Designing an antibody Fv against ribosomal protein L29

The target is 50S ribosomal protein L29 from Labilithrix sp.: MKLSHLSTRDLEAQAQRIEAQLKKLAHRPRPTPSERTLTAELKRMRLSLKDQLQRRDFAPAPRSRDA

The starting Fv, numbered sequentially along each chain: VH: QVQLPESGPRLVKPSETLSLTCSVSGEPIESPFKYWTWIRQHPGKGLEWIGNIFLFELTKYSPSLKTRLTISIDTSKNQFYLRLNSATAADTAVYYCARLSSRIRGRTMISTGMDVWGQGTTVTVSS VL: DIVMTQSPLSLPVTPGEPASISCRSSQSLLDSNGNNDLDWYLQKPGQSPQLLIYLASNRFSGVPDRFSGSGSGTYFTLKISRVEAEDVGVYYCMQSEELPPTFGQGTKVEIK

Here is the predicted structure of the unmutated complex.
Amino acid sequence: MKLSHLSTRDLEAQAQRIEAQLKKLAHRPRPTPSERTLTAELKRMRLSLKDQLQRRDFAPAPRSRDA
Amino acid sequence: QVQLPESGPRLVKPSETLSLTCSVSGEPIESPFKYWTWIRQHPGKGLEWIGNIFLFELTKYSPSLKTRLTISIDTSKNQFYLRLNSATAADTAVYYCARLSSRIRGRTMISTGMDVWGQGTTVTVSS
Amino acid sequence: DIVMTQSPLSLPVTPGEPASISCRSSQSLLDSNGNNDLDWYLQKPGQSPQLLIYLASNRFSGVPDRFSGSGSGTYFTLKISRVEAEDVGVYYCMQSEELPPTFGQGTKVEIK
Repeated sequence: MKLSHLSTRDLEAQAQRIEAQLKKLAHRPRPTPSERTLTAELKRMRLSLKDQLQRRDFAPAPRSRDA
Repeated sequence: QVQLPESGPRLVKPSETLSLTCSVSGEPIESPFKYWTWIRQHPGKGLEWIGNIFLFELTKYSPSLKTRLTISIDTSKNQFYLRLNSATAADTAVYYCARLSSRIRGRTMISTGMDVWGQGTTVTVSS
Repeated sequence: DIVMTQSPLSLPVTPGEPASISCRSSQSLLDSNGNNDLDWYLQKPGQSPQLLIYLASNRFSGVPDRFSGSGSGTYFTLKISRVEAEDVGVYYCMQSEELPPTFGQGTKVEIK
């Protein structure tokens, strides 16, 4: 699945849920190496979601609705 | 190391619901870069994508199955599920679960293929 | 839906021979990031499919270097430089540029 296949609503929902997950990880007093890696990856995904949303300004809605 | 065994009834009667479980072992199912996927293969035929479930229960379904299809996940059991209502003989197939992996390259998410597959389970829909 | 057409559908080979399988798509698989969203899978007799190549040309981890993928747009090729007996099975291309992902019909490679 590619970010371009997600609706604007789906992208916004995923961005919101990524923020919640990042807050959960930030409350870990002793993050493991894997938790630190996950945090970095979620931050990169957050940027990719925001970039995809910004590129949709004044653009037509994606043709792929779901499937 | 990572394994995806499928399980569920091998015989389903027409009009009943086809239900399968994929048990994920060797890693947590809650991964931001994995799409948990169902694929099927009709007898003597090729592969057909059914659908997948992604982080935070986002699902995508094959348009031909969408009206009968539910894919769900239980993170506490490390499992994801296939439910296909109103089964017909056309649903007879080997069903696979698979892990579709992705990663971030720069600001984009790219798919790196279905890199782990279950062993497959045969489901026959017959009276 | 993007239609994937494989050729040939049956490919008898002698061990040590090269083999070539083609895959054509009804639409371009080149995405906006410059990647061709085309994967290759092998299904050995009695086994589940296994990933060989992703994004047209990237060998998956552990796949022997006798396998190579190439192509762009609507035409793609999988090559086996020297076929071994363990390479028999059905080869599938799959596109993931557009939903739903779709597979080719398969190419059966067998020892003649």

All structures and outcomes here are computed predictions, and none is a laboratory measurement.

1. Light-chain S96D, in CDR-L3, leaves predicted binding about the same. The serine only grazes target Lys2 and His5, whereas the aspartate hydrogen-bonds to the backbone of target Met1. Heavy-chain Phe33 meanwhile loses its packing against target Met45, which may offset the new bond. The starting Fv remains the working design.

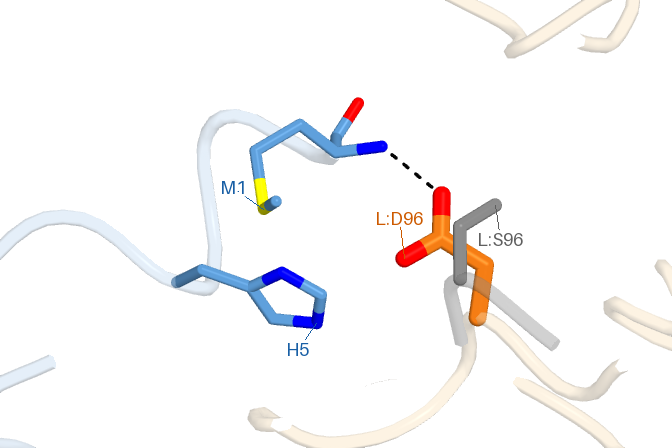
Light-chain S96D, with the old side chain in gray, the new one in orange, and target Met1 and His5 in blue. Dashes in these pictures mark polar contacts in a single prediction; the text follows the consensus of the predictions, so the two can differ.

2. Heavy-chain I104P, in CDR-H3, is level with the working design by the score and is not kept. Proline rests against target Arg44, as isoleucine does. Elsewhere, heavy-chain Arg107 gains contact with target Asp51, while heavy-chain Leu58 loses contact with target Gln14.

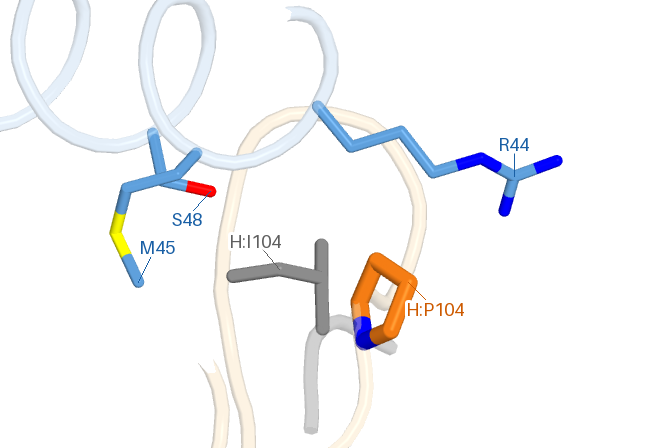
Heavy-chain I104P beside target Arg44, Met45 and Ser48.

3. Heavy-chain Y61L, in CDR-H2, makes no real difference to predicted binding. Neither side chain touches the target consistently, which probably explains the tolerance. Heavy-chain Phe54 picks up a contact with target Gln14 without evident benefit, and the tyrosine stays.

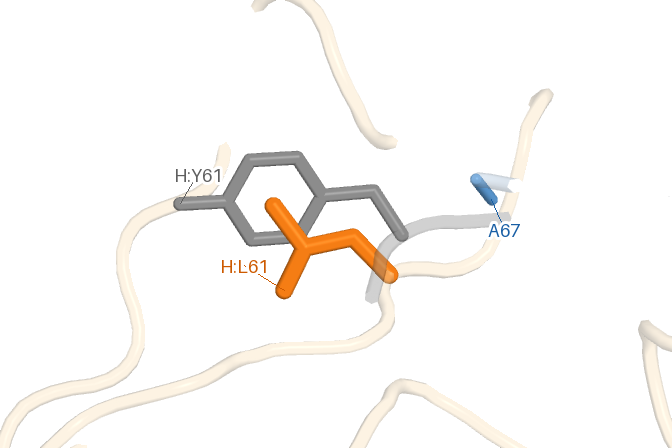
Heavy-chain Y61L, shown with target Ala67.

4. With heavy-chain I104V, predicted binding is essentially unchanged, so isoleucine is retained. Valine is one carbon smaller but still lies against target Arg44. Since isoleucine, proline and valine all serve, this contact seems undemanding about the shape of a nonpolar side chain.

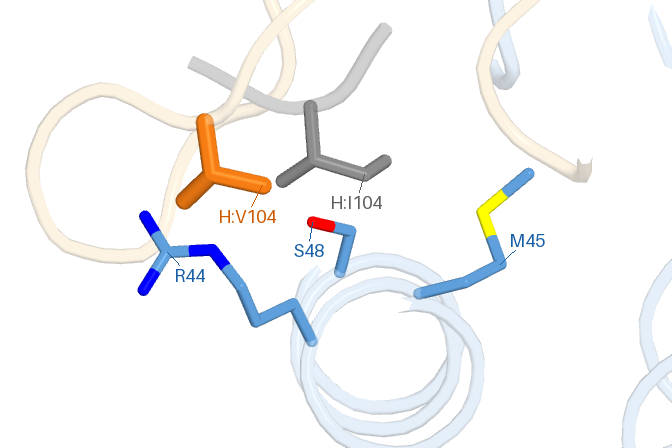
Heavy-chain I104V beside target Arg44, Met45 and Ser48.

5. Heavy-chain L100V, in CDR-H3, roughly ties with the working design and is set aside. Both residues merely brush target Met1, so shortening the side chain apparently gives up little.

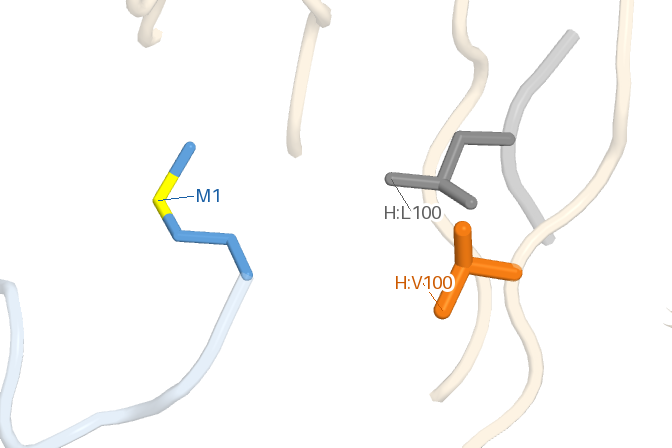
Heavy-chain L100V near target Met1.

6. Heavy-chain P32R, in CDR-H1, is inferior by the score. Proline sits against Leu42 and Met45 on a target helix; arginine keeps Met45 but trades Leu42 for Leu38. New contacts from heavy-chain Leu55 to target Met45 and heavy-chain Arg107 to target Asp51 do not compensate. The compact proline, which is retained, probably suits this hydrophobic patch better than a long, charged side chain.

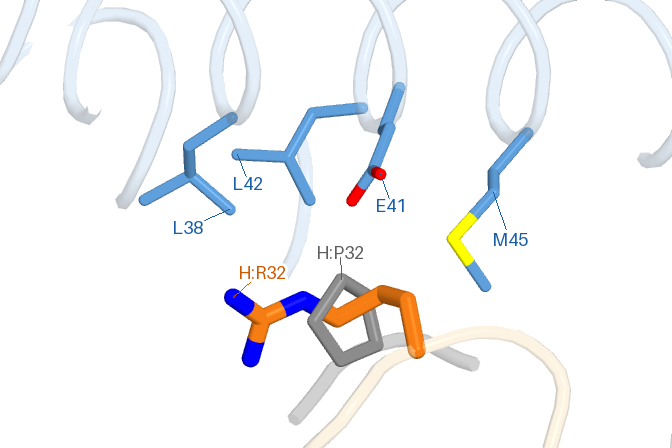
Heavy-chain P32R with target Leu38, Glu41, Leu42 and Met45.

7. Predicted binding is weaker with heavy-chain F56E, in CDR-H2, and the substitution is dropped. The phenylalanine ring lies across target Gln14, Arg17, Ile18 and Gln21, along one face of a helix. The variant cannot be placed reliably on the target, so its contacts are unknown. Losing the broad nonpolar ring is a plausible cause, even with an arginine nearby to attract glutamate.

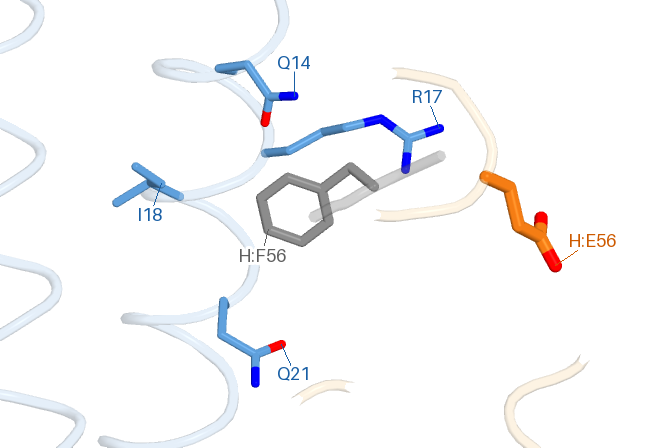
Heavy-chain F56E laid onto the working design's pose, with target Gln14, Arg17, Ile18 and Gln21.

8. Heavy-chain Y35E, in CDR-H1, is superior by the score and enters the working design. Tyrosine simply packs against target Met1; glutamate keeps that contact and adds a hydrogen bond to its backbone. Met1 also gains packing from heavy-chain Phe54 and a backbone hydrogen bond from heavy-chain Ser102. Farther off, heavy-chain Phe33 reaches target Arg44, and heavy-chain Leu58 loses target Asp10. A carboxylate plausibly suits the target's N-terminus, where the free amino group can carry a positive charge.

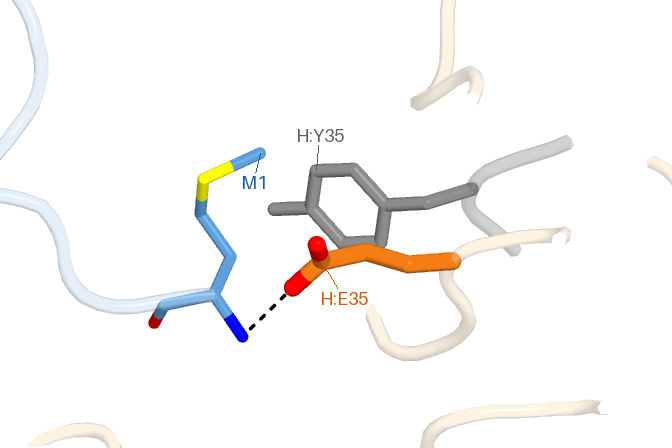
Heavy-chain Y35E next to target Met1.

9. Heavy-chain M109L, in CDR-H3, gives stronger predicted binding and is carried forward with Y35E. Leucine touches the same target residues as methionine: Met1, Leu3 and Met45. The contacts alone therefore do not explain the gain, though the branched, less flexible side chain may fit this hydrophobic cluster more snugly.

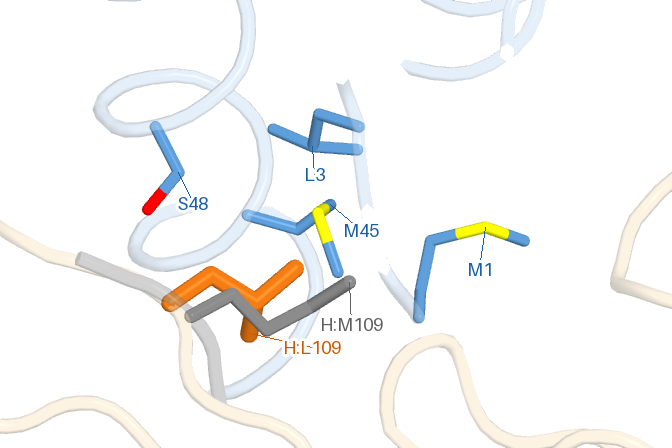
Heavy-chain M109L among target Met1, Leu3, Met45 and Ser48.

10. Heavy-chain L58I, in CDR-H2, is far inferior by the score and is rejected. Both isomers contact target Leu6 and Gln14, and the losses appear elsewhere. Heavy-chain Ser31 loses its hydrogen bond to target Glu41, while heavy-chain Ser102 and Leu109 both let go of target Met1. Moving the branch closer to the backbone may shift how the whole Fv sits.

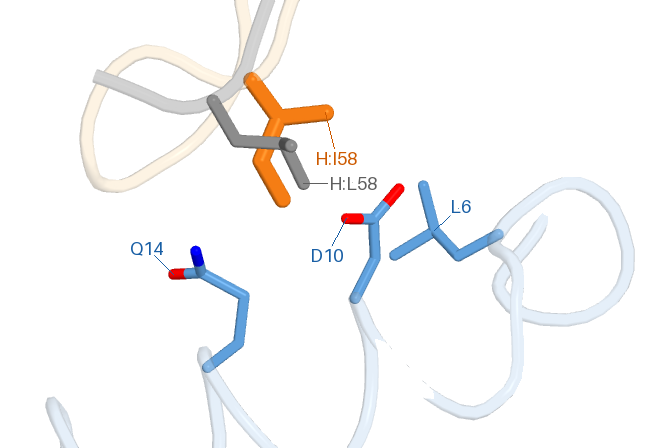
Heavy-chain L58I with target Leu6, Asp10 and Gln14.

11. Predicted binding holds steady with light-chain N33D, in CDR-L1. A hydrogen bond to target Arg55 becomes a salt bridge. The added attraction may be cancelled by the cost of stripping water from a charged group, and the working design keeps asparagine.

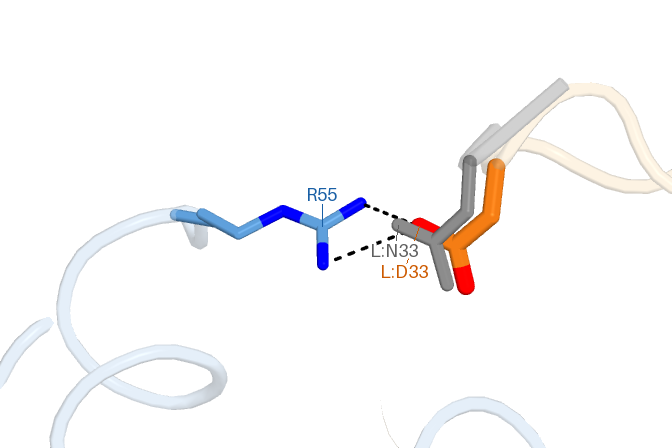
Light-chain N33D beside target Arg55.

12. Heavy-chain S111W, in CDR-H3, makes predicted binding weaker and is not adopted. Tryptophan preserves serine's hydrogen bond to the target Met1 backbone and adds packing against Met1 and Lys2. Heavy-chain Lys60 also reaches Met1, but heavy-chain Phe54 and Leu109 lose their packing there, and heavy-chain Ser102 loses its hydrogen bond. The bulky ring seems to displace neighbours that already fit around the N-terminus.

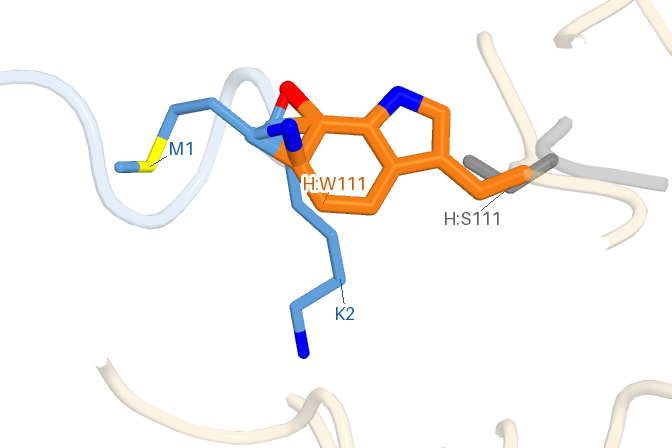
Heavy-chain S111W with target Met1 and Lys2.

13. Heavy-chain R107I, in CDR-H3, is inferior by the score, so arginine stays. Its salt bridge with target Asp51 gives way to simple packing and a backbone hydrogen bond with target Ser48. Heavy-chain Phe56 gains contact with target Leu42, but heavy-chain Ser102 loses its bond to target Met1. A nonpolar side chain is probably a poor replacement for the aspartate's charged partner.

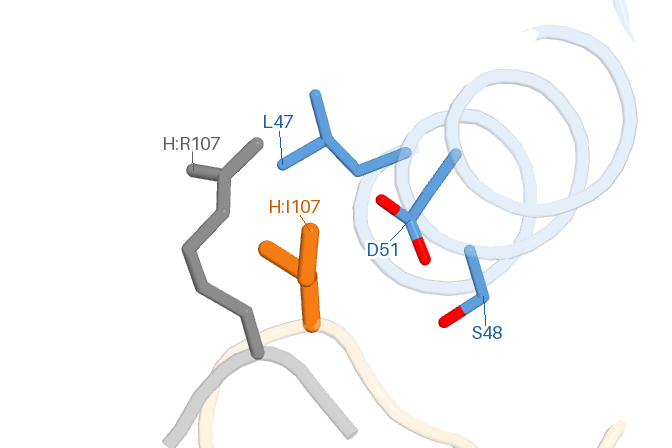
Heavy-chain R107I near target Leu47, Ser48 and Asp51.

14. Light-chain D37S, in CDR-L1, is on a par with the working design and is not carried forward. The salt bridge to target Lys2 becomes a hydrogen bond, while light-chain Glu97 forms its own salt bridge with that lysine, perhaps making up the difference. Heavy-chain Ile104 loses contact with target Arg44 at no apparent net cost.

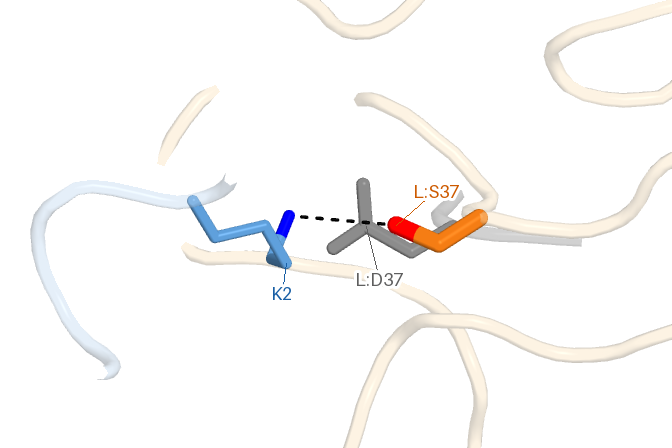
Light-chain D37S beside target Lys2.

15. With light-chain D37R, predicted binding is far weaker, and aspartate is retained. Arginine lies against target Lys2, placing two positive charges together where there was a salt bridge. Light-chain Asp31 also loses its bridge to Lys2, and heavy-chain Ser102 its bond to target Met1. Because neutral serine is tolerated here, repulsion and bulk are likelier causes than the missing acid.

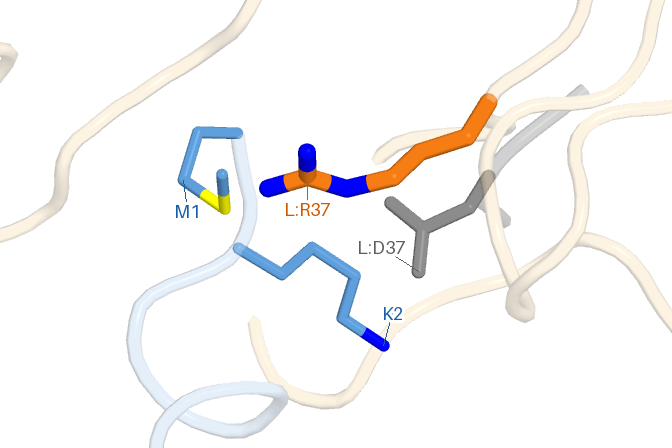
Light-chain D37R with target Met1 and Lys2.

16. Heavy-chain F56V is far inferior by the score and is discarded. Valine reaches only target Arg17, giving up Gln14, Ile18 and Gln21. Heavy-chain Leu55 gains packing against Gln14, while heavy-chain Ser102 loses its bond to target Met1. Taken with the glutamate trial, this suggests that the helix face needs the ring's breadth and that hydrophobicity alone is insufficient.

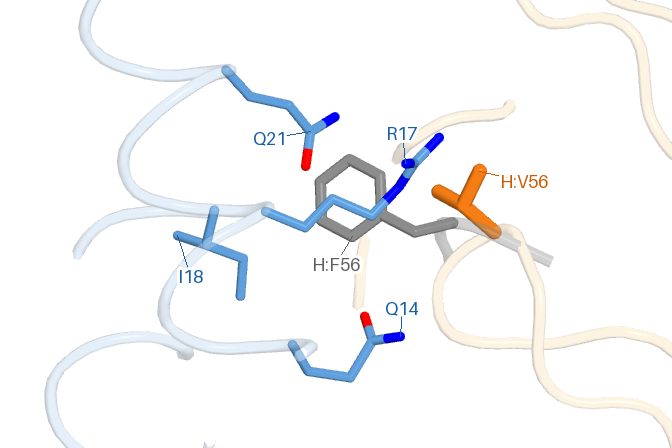
Heavy-chain F56V with target Gln14, Arg17, Ile18 and Gln21.

17. Heavy-chain F54W, in CDR-H2, gives far stronger predicted binding and joins the working design. Phenylalanine contacts only target Met1, whereas tryptophan spans target Met1, Leu6, Gln14 and Met45. The larger ring appears to fill a space between the N-terminal segment and the helices. Unlike tryptophan at heavy-chain position 111, it costs its neighbours no contacts.

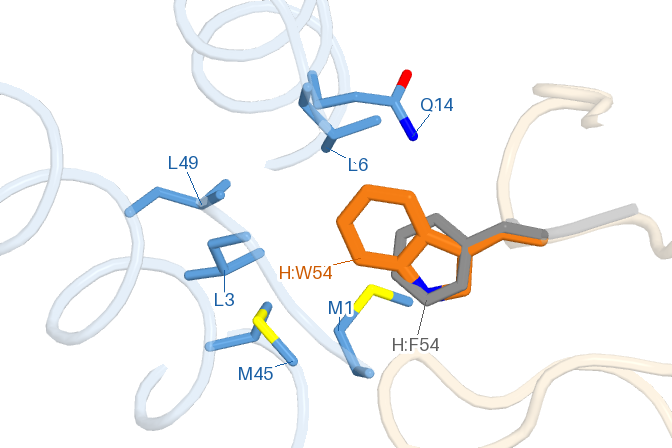
Heavy-chain F54W among target Met1, Leu3, Leu6, Gln14, Met45 and Leu49.

18. Heavy-chain L58N leaves predicted binding far weaker, so leucine stays. In the working design it packs against target Leu6, Asp10 and Gln14; the variant yields no trustworthy arrangement from which to read contacts. With both polar asparagine and nonpolar isoleucine faring badly, the position seems to depend on leucine's shape as well as its hydrophobicity.

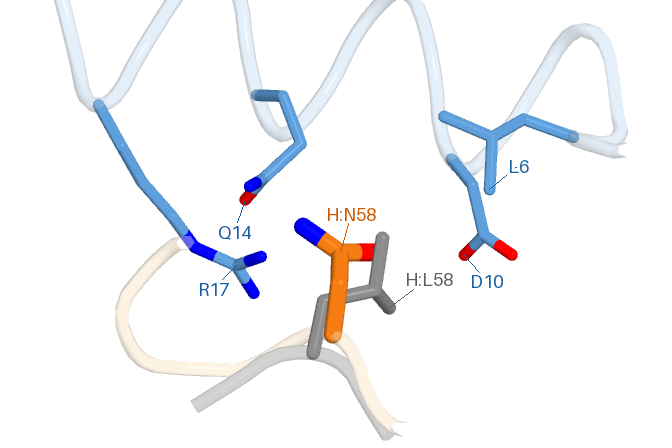
Heavy-chain L58N laid onto the working design's pose, with target Leu6, Asp10, Gln14 and Arg17.

The best design carries heavy-chain Y35E, F54W and M109L, with the light chain unchanged. Its predicted binding is far stronger than that of the starting Fv, and its interface is modelled with confidence.

Its sequence is: VH: QVQLPESGPRLVKPSETLSLTCSVSGEPIESPFKEWTWIRQHPGKGLEWIGNIWLFELTKYSPSLKTRLTISIDTSKNQFYLRLNSATAADTAVYYCARLSSRIRGRTLISTGMDVWGQGTTVTVSS VL: DIVMTQSPLSLPVTPGEPASISCRSSQSLLDSNGNNDLDWYLQKPGQSPQLLIYLASNRFSGVPDRFSGSGSGTYFTLKISRVEAEDVGVYYCMQSEELPPTFGQGTKVEIK

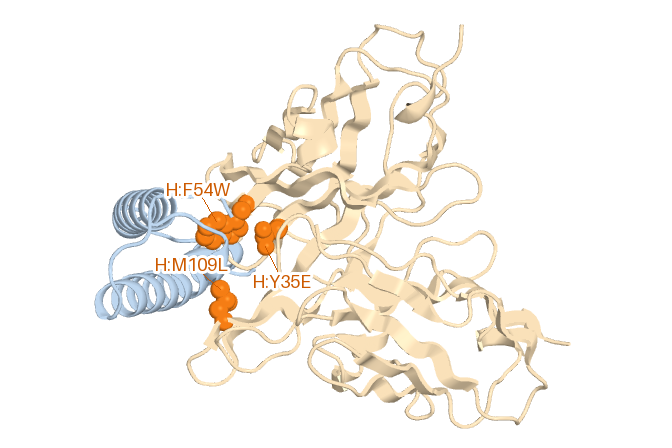
The final complex, with the target in pale blue, the Fv in pale orange, and the side chains from heavy-chain Y35E, F54W and M109L as orange spheres.

The predictions favor a binder that encloses the target's N-terminus. All three retained substitutions touch target Met1: an acid at heavy-chain 35, a large aromatic at heavy-chain 54 and a leucine at heavy-chain 109. Small, polar heavy-chain Ser102 and Ser111 hydrogen-bond to the Met1 backbone. Heavy-chain Glu35 still packs there in the final model, although its own hydrogen bond is no longer evident.

Along the helices, the predictions favor a broad ring at heavy-chain 56 against target Gln14, Arg17, Ile18 and Gln21, leucine at heavy-chain 58 by target Leu6, and compact proline at heavy-chain 32 on target Leu42 and Met45. They also favor a positive charge at heavy-chain 107 for target Asp51, and an acidic or small polar residue at light-chain 37 for target Lys2.

Heavy-chain 61, 100 and 104 and light-chain 33 and 96 tolerate the substitutions tried, without predicted gain. The changes to avoid, by these predictions, are arginine at light-chain 37 or heavy-chain 32, bulk at heavy-chain 111, loss of the charge at heavy-chain 107 or the ring at heavy-chain 56, and even a seemingly conservative replacement of heavy-chain Leu58.